Side-chain swaps in a nanobody against Vulcanisaeta SRP19

The nanobody covers a surface of the Vulcanisaeta signal recognition particle 19 kDa protein (SRP19) formed by two helices, a short strand and an aromatic-rich loop. All structures and binding outcomes here are computational predictions, and none has been measured.

Target sequence: MDRRDYWIIWTVYFDSSKSRGFGRKVPSNVAIKSPTIDELVKAISNLGLEFEVYGDKKHPGNWFEGPYGYVAVKKESAIRRFGSINKRRLLMLIARELVRIRQSTAQARSS

Starting nanobody: QVQLQESGGGLVQAGGSLRLSCAAAGRTSNMLRWGWFRQAPGKEREFVGTMYLGATNPYYADSVKGRFIISRDNAKNTVYLQMNSLKPEDTAVYYCAARVFSIGRGDVHEYWGQGTQVTVSS

This is the structural model for those sequences.
Amino acid sequence: MDRRDYWIIWTVYFDSSKSRGFGRKVPSNVAIKSPTIDELVKAISNLGLEFEVYGDKKHPGNWFEGPYGYVAVKKESAIRRFGSINKRRLLMLIARELVRIRQSTAQARSS
Amino acid sequence: QVQLQESGGGLVQAGGSLRLSCAAAGRTSNMLRWGWFRQAPGKEREFVGTMYLGATNPYYADSVKGRFIISRDNAKNTVYLQMNSLKPEDTAVYYCAARVFSIGRGDVHEYWGQGTQVTVSS
């Protein structure tokens, strides 16, 4: 993987339980509490992007248990999908999709 | 509710190759990723590899890395395990698994196939 072609997106970027000094990259009002790698992958996939997934190397047989991991998003796919875009704008799109997924899941459960 | 069906198991000589398939049916829209596992007689189930739906890269256990290849056909809801350079130690029942995302905070349902026997003779 040529890392110059990718934006690296960590779960902590979207974690409302963390301050910006502890890794959050989006405003708290668009963050969610304790996002998982599964949720991050779902959000990025829903945006129609090309990506690779990397989990915790110490425990590979555990289905990436816990929130640790990152997604490498191919920059070209984001530009092709959204036009002129930078990493900060992409993070906001992912954050809004994460919020949408949480709200959608909660509503389906209560119905 | 997702139903998984493995196929392609059998008897093969050491050094040979075999391709397993796993087809998913049912409510597949919230599937997040595929997993391959195996269980040899008298041993605990062992992780083999995984691939997220939508991702371009699989992830493998060290014992099979470089010999096994996971691929998928999303239109058919099918994942494959290409097993090359097989060793007697690869003898096991191989299971396909899927994780299906159902709620926002780590509530994930796992579905398992019935398994398919792979026997590697020396």

Residues are numbered sequentially along each chain, without an antibody numbering scheme. Swaps are always in the binder, and each step is compared with the parent, the best design up to that point.

Step 1. L53V/I103A scores above the starting design and becomes the parent. Binder position 53, in CDR2, has no stable target contact with either side chain. In CDR3, I103 only grazes target T105 and R109, and alanine gives up even that. Trimming poorly engaged bulk may help the loops settle, but the contacts do not explain the gain or assign it to either swap.

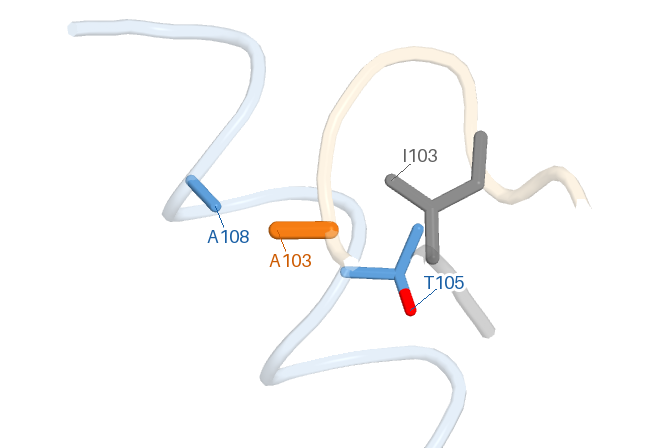
I103A near target T105 and A108, with the old binder laid onto the new pose; the old side chain is gray, the new one orange and the target residues blue. In every panel, a dashed line is a polar contact in that particular model; the text follows the consensus of the predictions, so the two can differ.

Step 2. Y59D/F101E is predicted to diminish binding sharply. In CDR2, aspartate loses the packing of Y59 on target W63. In CDR3, F101 lies against target E39, K42 and I101; glutamate forms a salt bridge with K42 but brings its negative charge close to E39. Repulsion and lost aromatic packing could both contribute, and a new hydrogen bond from binder E110 to target W63 does not compensate.

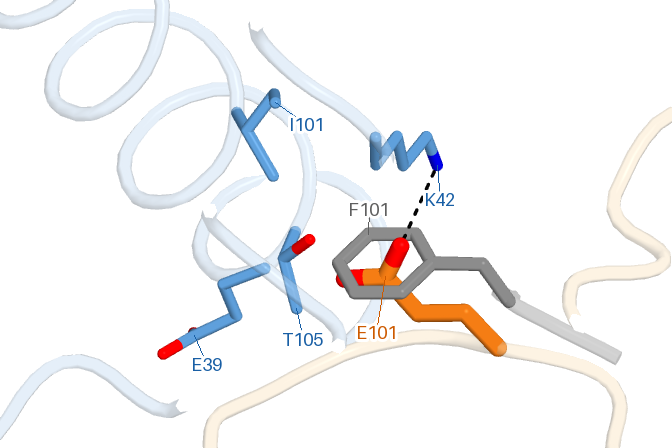
F101E with target E39, K42, I101 and T105.

Step 3. Y52I ranks far lower than the parent. This CDR2 tyrosine hydrogen-bonds to target D38 and packs against target V41, V53 and W63. Isoleucine yields no reliable pose, so its contacts cannot be read. The site probably suits a side chain that combines a broad nonpolar face with a polar tip.

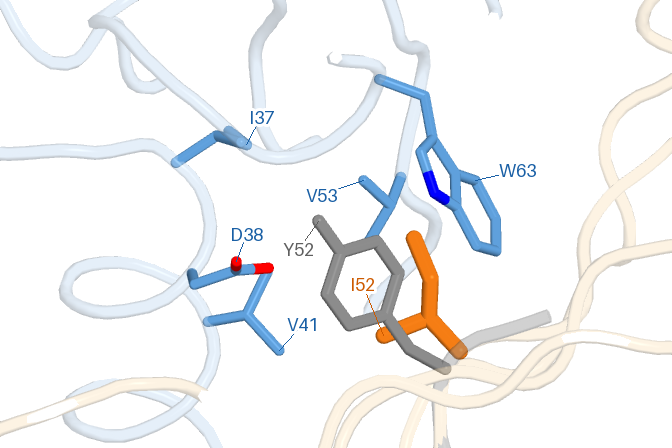
Y52I with target I37, D38, V41, V53 and W63.

Step 4. T56L scores level with the parent and is not kept. In CDR2, T56 makes two hydrogen bonds to the backbone of target F51. Leucine retains the one between main chains and adds packing on target E50, F51, E52 and K74, which may offset the lost side-chain bond.

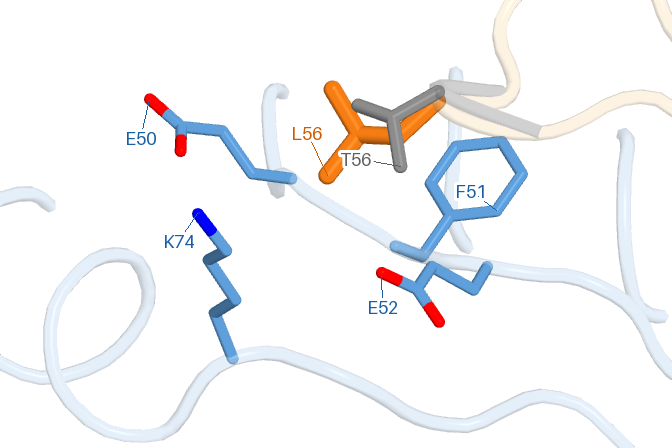
T56L with target E50, F51, E52 and K74.

Step 5. V108T is computed to be neutral, and the parent stays. The CDR3 valine only brushes target D38, whereas the similarly shaped threonine packs against it. The added hydroxyl gains no hydrogen bond to the target, which may be why little changes.

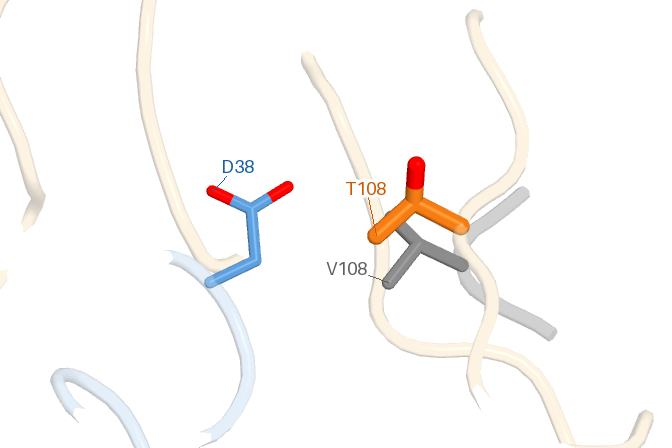
V108T beside target D38.

Step 6. L32Q/G104P ranks lower than the parent. In CDR1, L32 rests on target D38 and K42; glutamine keeps D38 and hydrogen-bonds to its backbone, but loses K42. In CDR3, proline replaces a light touch on target T105 and A108 with packing on target R109. Either the lost lysine contact or a stiffer loop could be responsible.

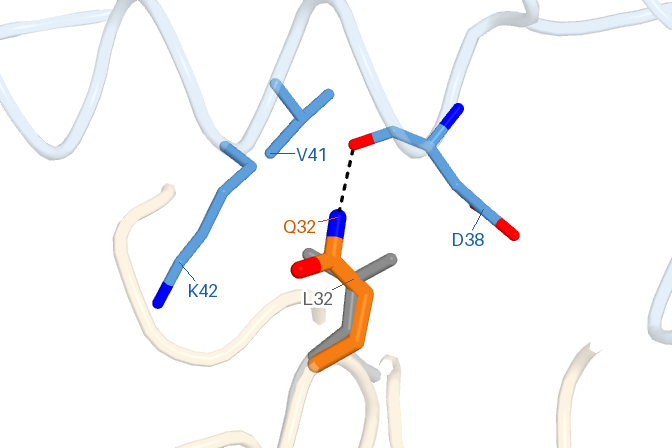
L32Q with target D38, V41 and K42.

Step 7. Y59H leaves predicted binding about the same and is not adopted. Tyrosine packs on target W63, while histidine packs on target Y54 and hydrogen-bonds to the backbone of target V53. The smaller ring appears to exchange one set of contacts for another of similar value.

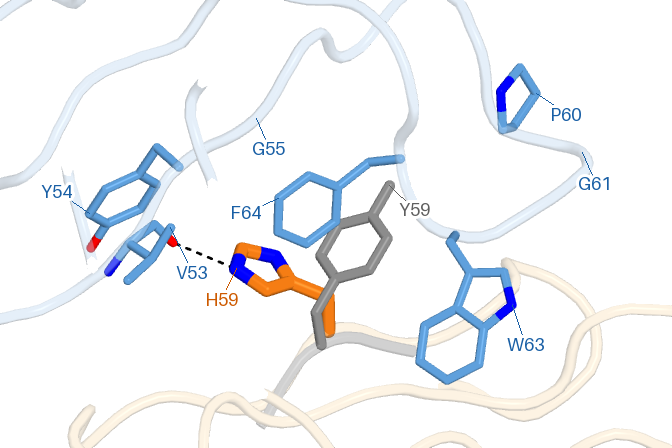
Y59H with target V53, Y54, G55, P60, G61, W63 and F64.

Step 8. Y52R/F101I is computed to be strongly unfavorable. It removes both the CDR2 ring at target D38, V41, V53 and W63 and the CDR3 ring at target E39, K42 and I101. Arginine could in principle pair with D38, but no dependable pose emerges. The loss echoes step 3, although the two swaps cannot be separated.

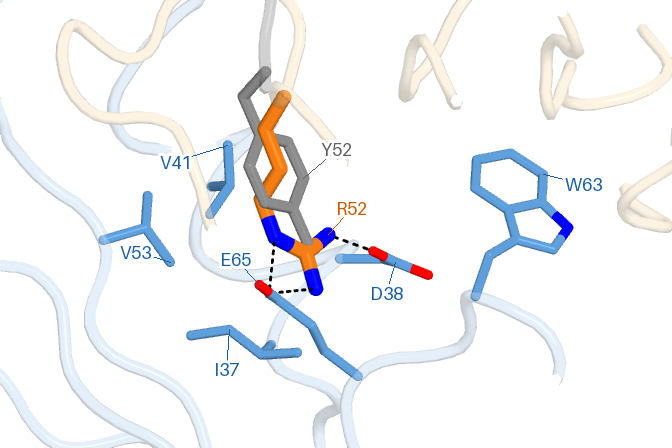
Y52R with target I37, D38, V41, V53, W63 and E65.

Step 9. F101L scores below the parent. Where phenylalanine packs on target E39, K42 and I101, leucine makes only glancing contact with target E39, I101 and T105. Hydrophobicity alone seems insufficient to replace the ring's reach and flat face. New hydrogen bonds from binder S29 and R99 do not rescue the design, and binder R105 now lies near the like-charged target R102.

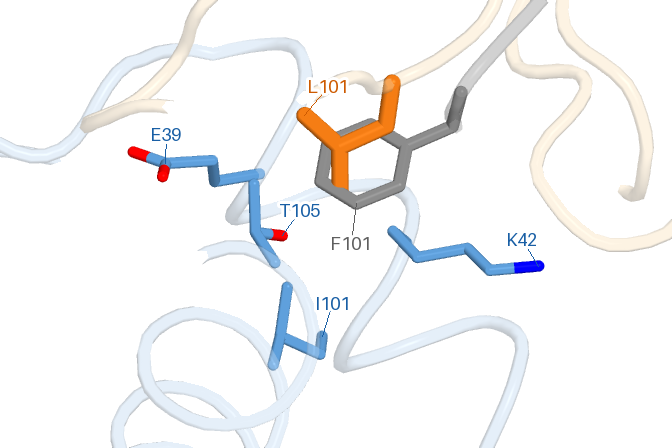
F101L with target E39, K42, I101 and T105.

Step 10. R33S/A103P ranks alongside the parent, which is retained. In CDR1, R33 forms a salt bridge with target D38 and packs on target F64; serine gives up both and just reaches target W63. Proline at 103 adds a faint contact with target T105, and the backbone of binder S29 gains a hydrogen bond to target K42. The salt bridge is thus dispensable in this combination, perhaps because other changes compensate.

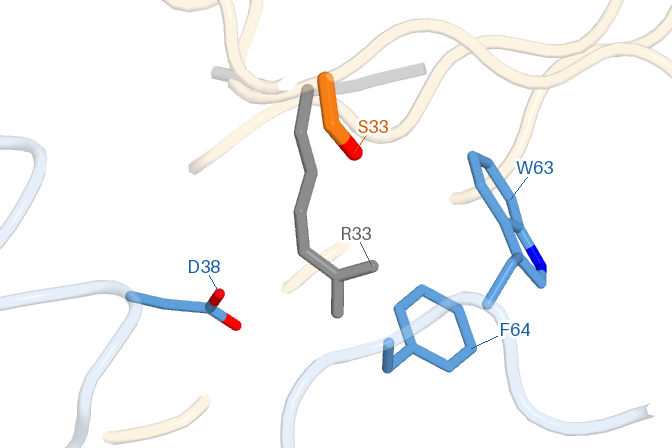
R33S with target D38, W63 and F64.

Step 11. R33Y is predicted to diminish binding. Tyrosine preserves the packing on target F64 but loses the salt bridge to target D38. Since step 10 tolerates that loss, charge may be only part of the explanation: a rigid ring may fit poorly here, or this design may lack the earlier compensation.

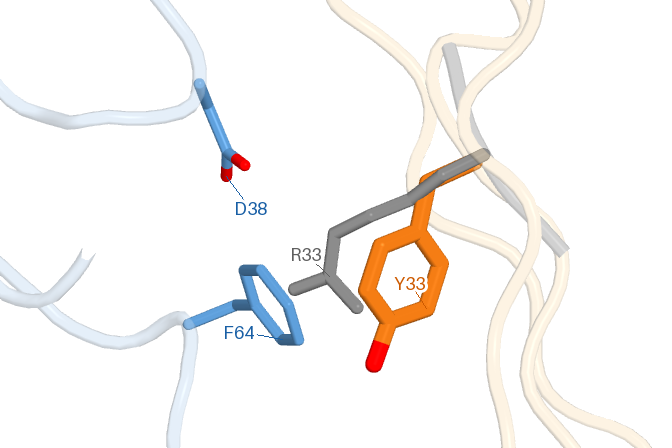
R33Y with target D38 and F64.

Step 12. A55G is computed to be unfavorable. The CDR2 alanine packs on target F51, which glycine scarcely reaches. Removing the methyl group probably costs a small hydrophobic contact and may loosen the loop beside the target strand.

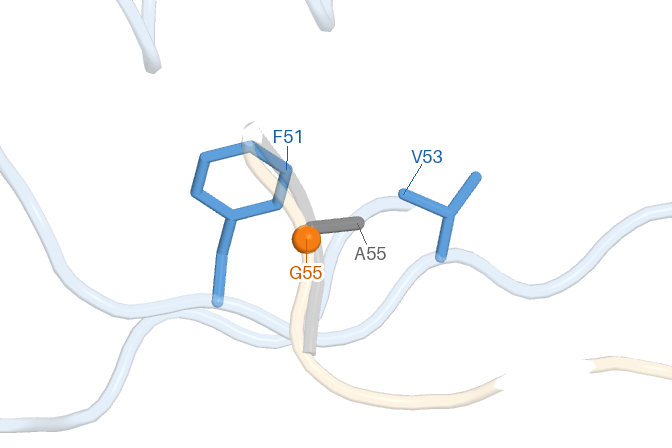
A55G with target F51 and V53.

Step 13. Y52A/Y59L scores below the parent. Alanine keeps only target V53 among the partners of Y52, while leucine at 59 packs on target Y54 and W63. Binder F47, A97 and R99 gain packing, but binder T56 and N57 lose their hydrogen bonds to the backbone of target F51 and V53. Y52 may help hold CDR2 against that strand, though this pair does not isolate its role.

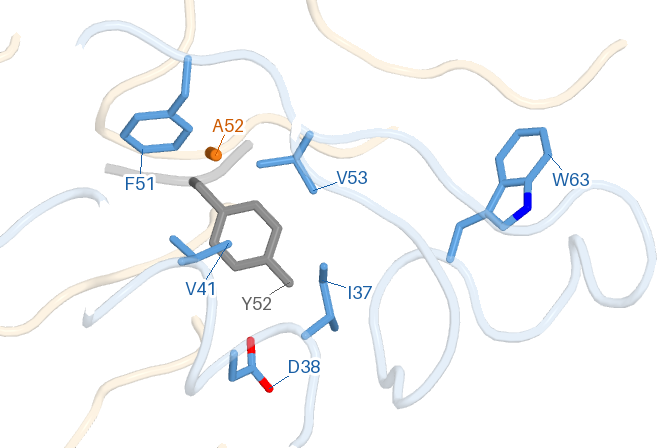
Y52A with target I37, D38, V41, F51, V53 and W63.

Step 14. With R105T, the design ranks lower. The CDR3 arginine only skims target T105, and threonine has no persistent target contact. So small a change in contacts does not account for the drop.

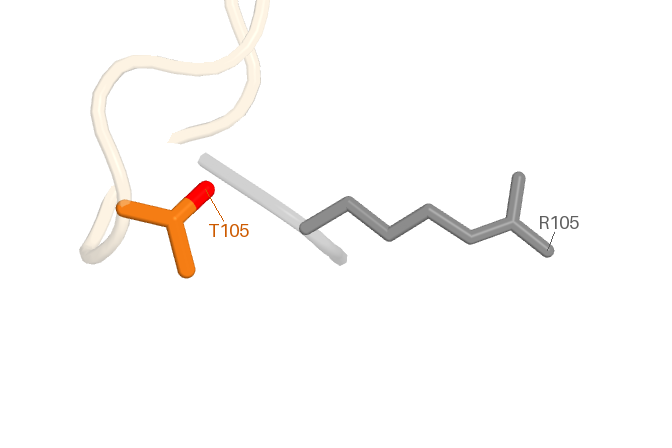
R105T, with the old binder laid onto the new pose and no target residue close enough to be drawn.

Step 15. F101G/R105H scores about even with the parent and is not carried forward. Glycine abandons the packing on target E39, K42 and I101, but histidine packs on target R102, T105 and A106 and hydrogen-bonds to the R102 backbone. Binder S102 gains a hydrogen bond to target T105, binder A103 meets target D38 and E39, and binder L32 leaves D38. CDR3 appears to rearrange in a way that makes up for the missing ring.

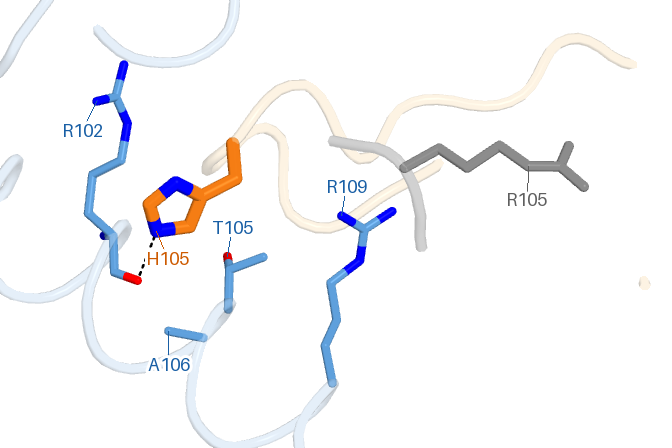
R105H with target R102, T105, A106 and R109, the old binder laid onto the new pose.

Step 16. T50V is predicted to boost binding and gives the new parent. In CDR2, threonine makes marginal contact with target W63, whereas valine packs against it. Replacing a hydroxyl with a methyl preserves the shape and probably offers the indole a better nonpolar surface. Binder T56 and Y59 also gain packing on target E50 and Y54, respectively.

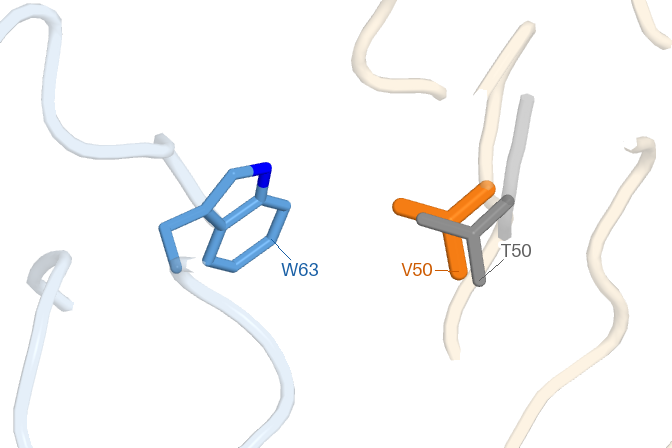
T50V beside target W63.

Step 17. G104S ranks higher than the parent and is kept. The CDR3 glycine makes a backbone hydrogen bond to target T105, while serine only lightly touches target S104 and A108. Nearby, the backbones of binder F101 and A103 gain hydrogen bonds to target K42 and S104, respectively, and binder R33 packs on target D38. The contact of binder T56 with target E50 is lost, as is a salt bridge from binder R99 to target E65. The benefit probably comes from a shift of the loop more than from serine's own contacts.

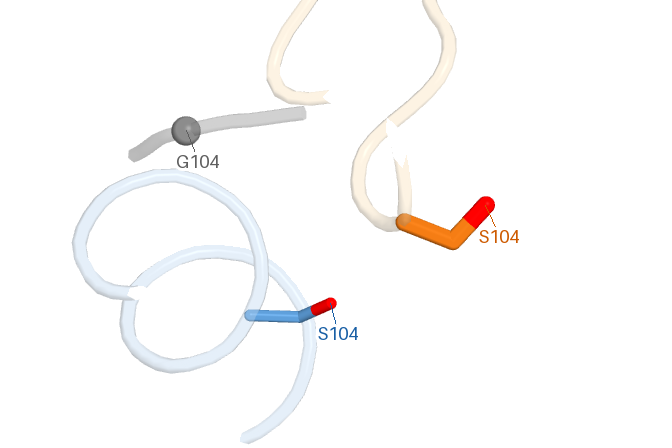
G104S beside target S104, with the old binder laid onto the new pose.

The best design carries T50V/L53V/I103A/G104S. It scores far above the starting nanobody, and its interface is predicted with confidence.

Final nanobody: QVQLQESGGGLVQAGGSLRLSCAAAGRTSNMLRWGWFRQAPGKEREFVGVMYVGATNPYYADSVKGRFIISRDNAKNTVYLQMNSLKPEDTAVYYCAARVFSASRGDVHEYWGQGTQVTVSS

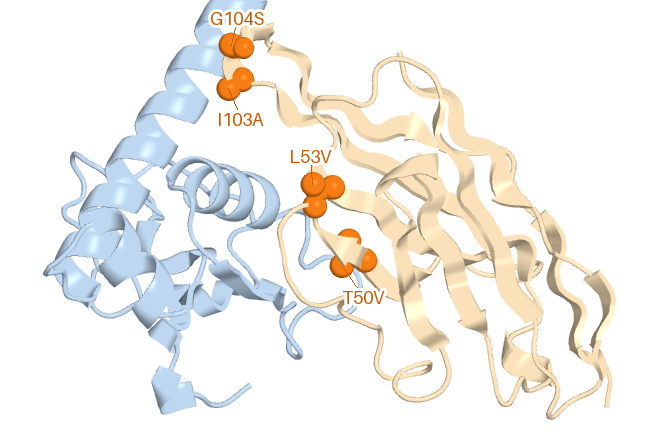
The whole final complex, with the target pale blue, the binder pale orange and the side chains that differ from the start as orange spheres.

Against this target, the predictions favor tyrosine at binder position 52, bonding to target D38 and covering target V41 and V53. Target W63 and F64 suit nonpolar partners, supplied by binder V50 and framework F37 and F47. The target strand from F51 to Y54 is best met by alanine at binder 55, hydrogen bonds from binder 56 and 57, and a ring at binder 59. Binder R33 and R99 pair with target D38 in the final model, although R33 is not essential in every context.

In CDR3, the predictions favor phenylalanine at 101 against target E39, K42 and I101, unless the loop finds other contacts, together with small residues at 103 and 104, whose neighborhood engages the target largely through its backbone. They disfavor replacing Y52, and the single swaps R33Y, A55G, F101L and R105T. Acidic residues at 59 and 101 are also predicted to be a poor choice, though they were tried only together.